# A nanobody against a bacterial nucleotidyltransferase

A leucine near the end of a helix distinguishes this site on a bacterial nucleotidyltransferase: it offers a binder both a greasy side chain and a backbone open to hydrogen bonding. The binder here is a nanobody, with both chains numbered sequentially rather than by an antibody scheme.

Target: MAGDQPSPLDTASAQVLRELAVRYGVRDIRVFGSRSRGDARPDSDLDLLVRVDYERGVGRRLVRFCLEASRLLGLRVDVVTERSLDPTLHARILREARALP

Starting nanobody: EVQLVESGGGLVQTGDSLRLSCAASGSIAGAVLLAWFRQAPGKQRELVARVFGNGGTKYADFAKVRFTISRDTAKQTVYLQMSSLRPEDTAVYYCAVLLSSTVYWGQGTQVTVSS

The two are predicted to dock like this:
Amino acid sequence: MAGDQPSPLDTASAQVLRELAVRYGVRDIRVFGSRSRGDARPDSDLDLLVRVDYERGVGRRLVRFCLEASRLLGLRVDVVTERSLDPTLHARILREARALP
Amino acid sequence: EVQLVESGGGLVQTGDSLRLSCAASGSIAGAVLLAWFRQAPGKQRELVARVFGNGGTKYADFAKVRFTISRDTAKQTVYLQMSSLRPEDTAVYYCAVLLSSTVYWGQGTQVTVSS
């Protein structure tokens, strides 16, 4: 079934991300990359597309979000925003991105 | 606000077992994650074991066979049972709890394993 895709992340890990998102002002977290496509290995990076308010300190908050998420989840976590997306990848990433379960 | 206090560390011999405890000053029932980390001299702090709010557990590869994380909800305590200890397990062990969008850290307890 085309709409019955594997979940990109288990629900417990998703809840960790949601709690950290509140602390660091991160919203609308979606997973893209190998985990969204279903071809990830257990040690694959976790690629996240997020929204933030572009206010003072946003860069520092994103770095802290990534570092804490990586530490707590035991995975390399990479975070991008729509503004930071490479234009050549933009459409594909937006198409494959999946909401947290 | 929650305070975390680790205990149970000490000097032990290779092959020994040790149980670490992390006592919380308040309820951790709503915690999304409870975890043990360790930091050896000259190294970065590394994850040892996690128990999630739903009860699931995950371990670092070095810990999978030899270590067990658990919690006692009535005592607001998280445990790390360590067996078959090796000199490379020598480190300060830290408890961490993610609760109400905040990560709380304990002060750490020293574990030293002699050969």

That leucine is the target's L72. In the starting model, the nanobody's L33 and F37 pack against it, while R50 hydrogen-bonds to its backbone. A second target helix presents A12, V16 and E19 to the CDR loops.

All structures and effects here come from computational prediction, with nothing measured. Mutations are always in the nanobody, and each variant is compared with the parent sequence, the best design up to that point.

## CDR2 and the helix end

N54I/V103M is predicted to destabilize the complex severely. In the parent sequence, N54 of CDR2 grazes the target's A12, and V103 of CDR3 lies loosely beside L20, E68 and L72. The variant has no reliable pose, and such light contacts do not explain why.

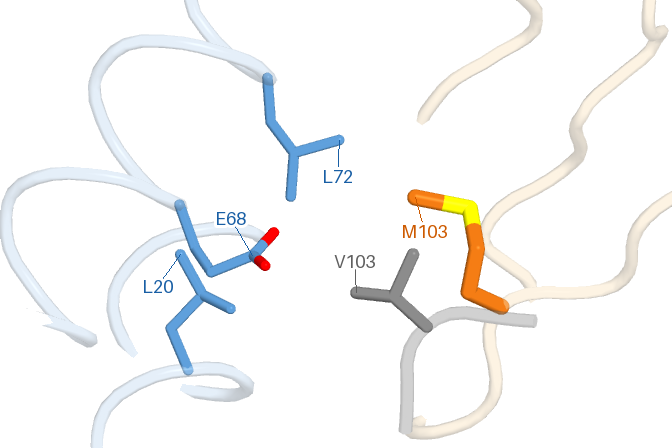
V103M near target L20, E68 and L72, with the old side chain gray, the new one orange and target residues blue. Here and below, any dashes link polar atoms that lie close in one sampled model; the text follows the consensus of the predictions, so the two can differ.

R50Y gives a large predicted loss. The arginine hydrogen-bonds to the target backbone at L72 and L73 and packs against L73; with tyrosine, the model cannot place the nanobody confidently. Helix ends often expose carbonyl oxygens, and a rigid ring may be poorly shaped to reach them.

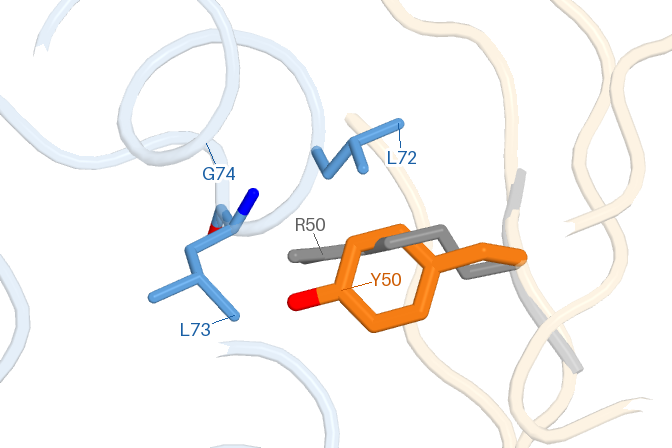
R50Y laid onto the parent pose, beside target L72, L73 and G74.

R50K/L98E scores far below the parent sequence. Lysine keeps the charge at position 50 but lacks arginine's broad hydrogen-bonding head. In CDR3, L98 packs on the target's V16 and E19, so glutamate would put a negative charge beside both a hydrophobic residue and another acid. Either change could explain why no dependable pose emerges.

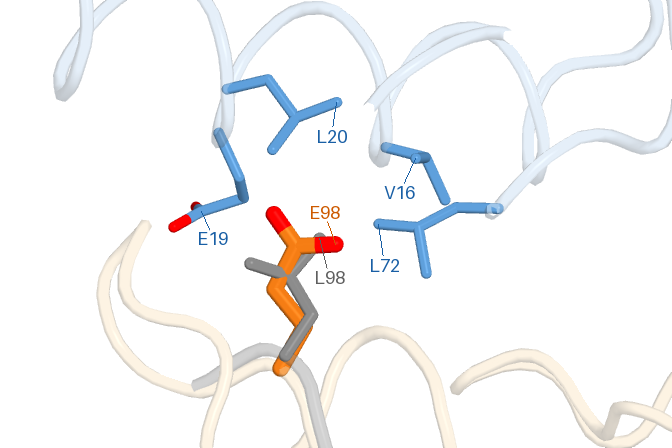
L98E laid onto the parent pose, near target V16, E19, L20 and L72.

L33G/S101P is much less likely to bind, by the model. Glycine removes the CDR1 side chain that covers the target's L72. S101 in CDR3 packs on V22 and hydrogen-bonds to E19 through side chain and backbone, whereas proline has neither a hydroxyl nor a backbone NH. Both helices may lose their partners, and the binding mode becomes uncertain.

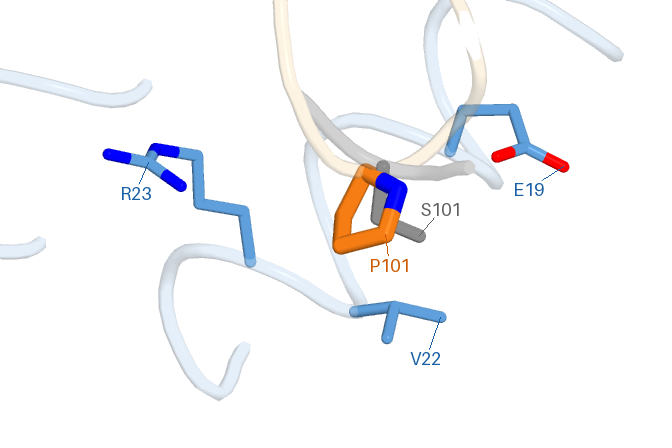
S101P laid onto the parent pose, near target E19, V22 and R23.

With R50Y/N54Y, the predicted loss is large. The arginine that bonds to the target's L72 and L73 is replaced, a ring arrives near A12, and no convincing pose remains. R50Y does this alone, so we learn little about position 54.

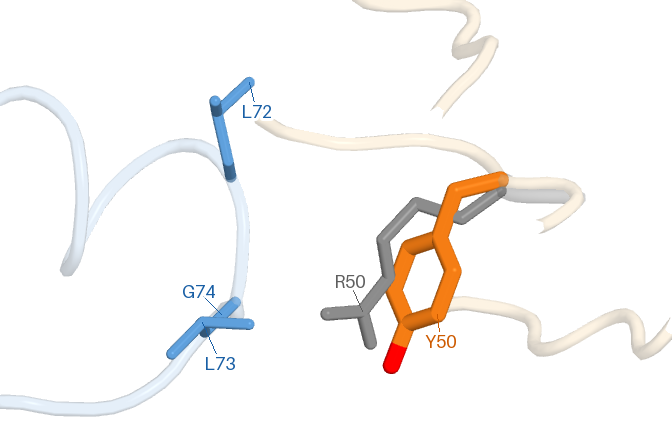
R50Y from the double mutant, laid onto the parent pose by target L72, L73 and G74.

## The CDR3 tip

S100K/T102S scores below the parent sequence. Before and after, position 100 only brushes the target's E19, and position 102 only brushes R23. The contacts leave the loss unexplained, but notice that a lysine near a glutamate does not guarantee a salt bridge.

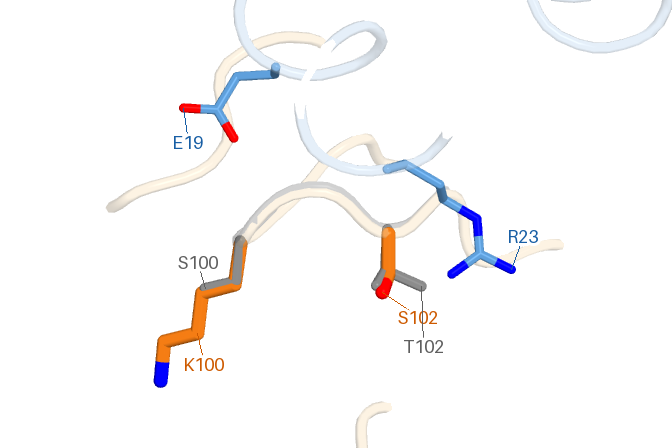
S100K and T102S beside target E19 and R23.

## The hydrophobic face between the helices

R50N is predicted to stabilize the complex and becomes the parent sequence. Asparagine keeps the hydrogen bond to the target's L72 backbone but lets go of L73, and the nanobody's K58 loses its salt bridge to D10. In exchange, L33 reaches the target's V16 and F52 reaches L73. A compact hydrogen-bond donor probably lets its hydrophobic neighbors settle closer.

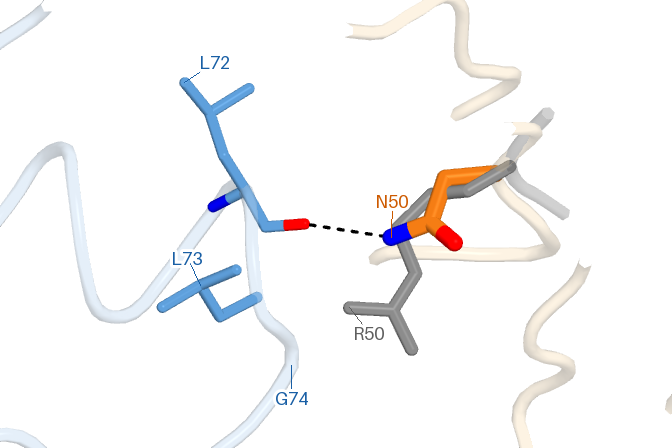
R50N beside target L72, L73 and G74.

V32N/V103R brings a steep predicted loss. V32 in CDR1 packs on the target's Q15, V16 and E19, and V103 now rests against E68. Asparagine may be too polar for V16, or arginine too long for its space despite the nearby acid. With no trustworthy pose, the cause stays open.

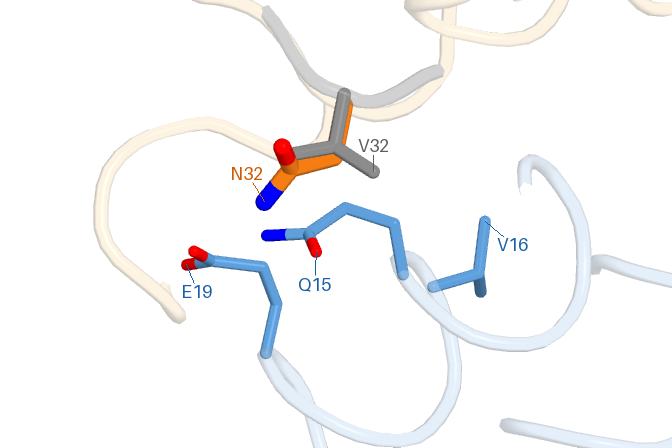
V32N laid onto the parent pose, near target Q15, V16 and E19.

L33R is predicted to destabilize the complex strongly. The leucine spans the target's V16 and L72, linking the two helices, and the arginine variant finds no settled pose. Burying a long, charged side chain between hydrophobic residues is the likely cost.

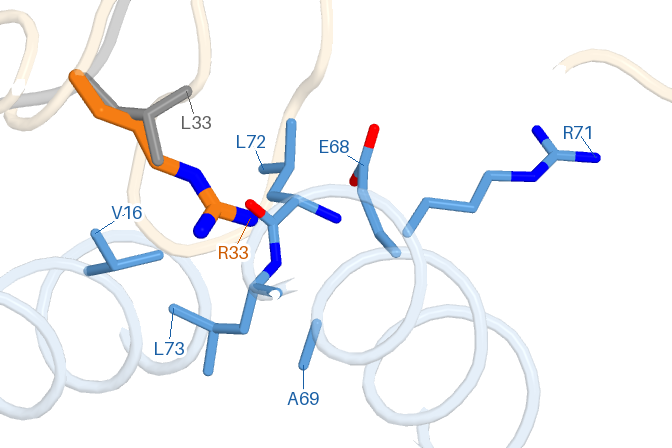
L33R laid onto the parent pose, among target residues including V16, L72 and L73.

F52L/V103T yields a predicted gain and is carried forward. In CDR2, phenylalanine packs on the target's A12, V16 and L73, while leucine touches A12 and S13. The nanobody's N54 now packs on A12, and K58 on L73 and G74. Threonine is about valine's size, but its hydroxyl turns the contact with E68 into a hydrogen bond. Either mutation, or both, could supply the gain.

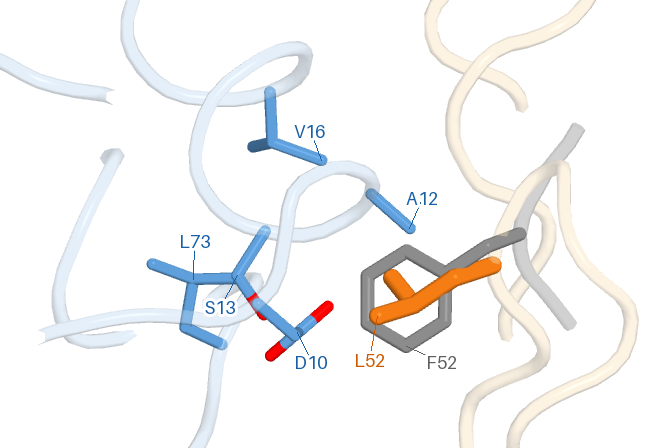
F52L near target A12, S13, V16 and L73.

## CDR1 and its neighbors

A29S/V32A scores above the parent sequence and replaces it. Position 29 has no steady target contact as either residue. A32 keeps the target's V16 but releases Q15 and E19. Meanwhile, the backbone of the nanobody's S100 gains a hydrogen bond to E19, and S101 trades one of its bonds to E19 for packing. A smaller residue at 32 may let CDR3 sit better, though A29S could also contribute.

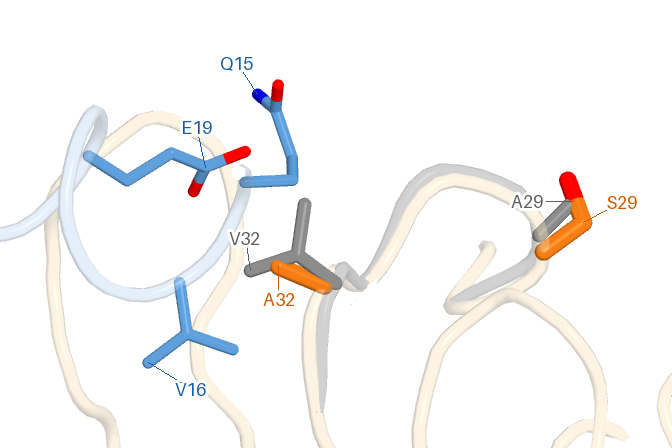
A29S and V32A, with target Q15, V16 and E19.

L33Y/S100G is far less likely to bind, by the model. Tyrosine keeps leucine's packing on the target's V16 and L72 and adds a hydrogen bond to the L72 backbone. However, glycine loses position 100's bond to E19, A32 leaves V16, and S101 stops packing on E19. K58 swaps packing on L73 for a bond to its backbone. The ring may push neighbors away, or glycine may loosen the loop; new hydrogen bonds alone do not make a better interface.

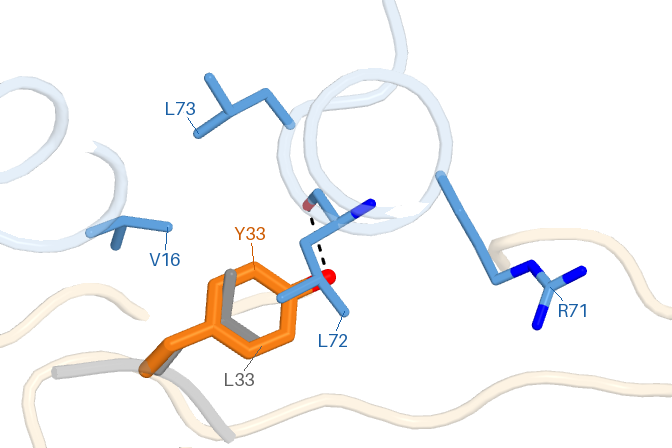
L33Y near target V16, R71, L72 and L73.

## Across CDR2 and CDR3

N50F/S100H scores far below the parent sequence, with no credible pose. Phenylalanine's side chain cannot make N50's hydrogen bond to the target's L72 backbone, and histidine adds bulk where S100 bonds to E19. The result echoes R50Y, although histidine may share the blame.

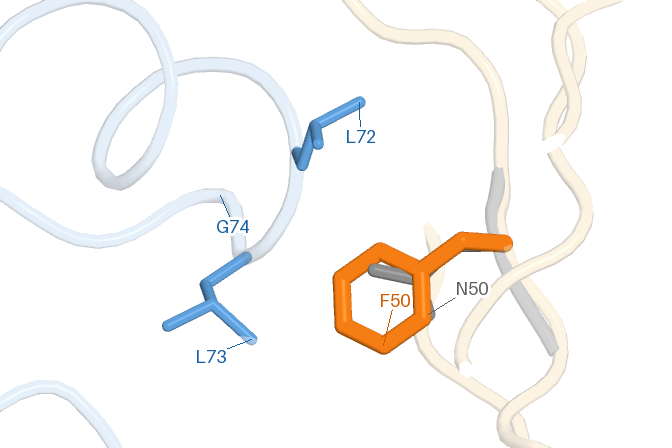
N50F laid onto the parent pose, beside target L72, L73 and G74.

L52F/T103V, which restores two starting residues, gives a predicted loss. Phenylalanine extends leucine's contact with the target's A12 to V16 and L73, but N54 and K58 lose their packing, with K58 bonding to the L73 backbone instead. Valine cannot hydrogen-bond to E68. This supports the L52 and T103 pair without separating their effects.

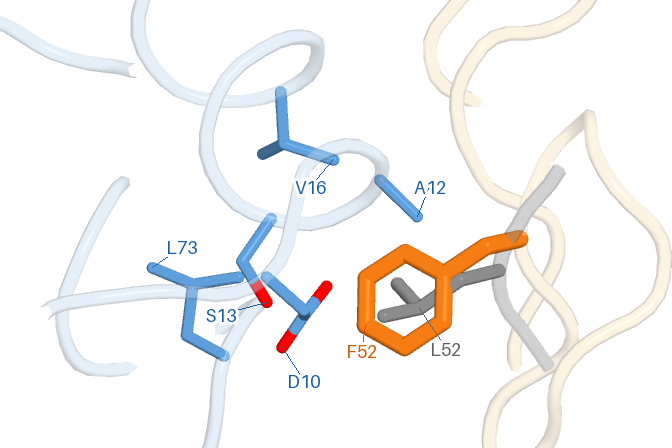
L52F near target A12, S13, V16 and L73.

N50W/T102W is predicted to destabilize the complex greatly. Tryptophans replace both the small amide bonded to the target's L72 and a threonine that skims R23, leaving the pose unresolved. Crowding at position 50 would fit every aromatic tried there, though T102W is not tested alone.

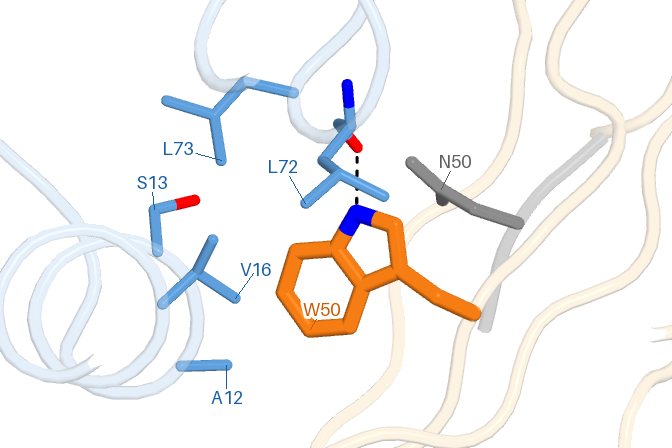
N50W among target A12, V16, L72 and L73.

For G53N/L98F, the predicted loss is large. N53 in CDR2 only grazes the target's A12, as glycine does, along with Q15. F98 keeps leucine's packing on V16, E19 and L20 and adds L72, while T102 gains a hydrogen bond to R23. Yet the nanobody's F37 loses L72, K58 loses L73, and S101 loses V22. The ring may wedge the surfaces apart, or CDR2 may need glycine's flexibility.

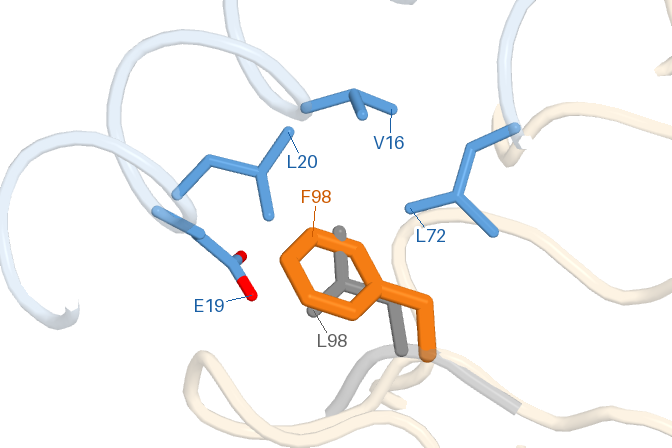
L98F near target V16, E19, L20 and L72.

## What the target wants

The best design carries A29S/V32A/R50N/F52L/V103T and scores far above the starting nanobody, with a confidently modelled interface.

Final nanobody: EVQLVESGGGLVQTGDSLRLSCAASGSISGAALLAWFRQAPGKQRELVANVLGNGGTKYADFAKVRFTISRDTAKQTVYLQMSSLRPEDTAVYYCAVLLSSTTYWGQGTQVTVSS

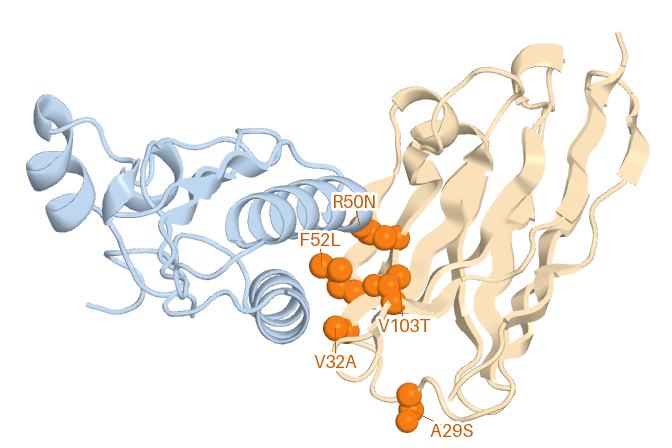
The final complex, with the target pale blue, the nanobody pale orange and side chains changed from the start as orange spheres.

The predictions favor moderate hydrophobic side chains over the target's V16, L20 and L72, supplied by the nanobody's L33 and L98, with framework F37 against R71 and L72. At position 50 they favor a compact donor, asparagine, for the L72 backbone. These preferences are clearest at 33 and 50, where single mutations test them.

Evidence from paired mutations favors small A32 against the target's V16, L52 against A12, and the T103 hydroxyl toward E68. The best model also keeps serines at 100 and 101, where the CDR3 backbone holds E19.

The predictions argue against aromatic rings at 50 and arginine at 33. More tentatively, they disfavor glycine or tyrosine at 33, an acid or a ring at 98, and replacing either of those serines. Throughout, they tend to favor side chains that leave their neighbors room to pack over larger ones that make more contacts of their own.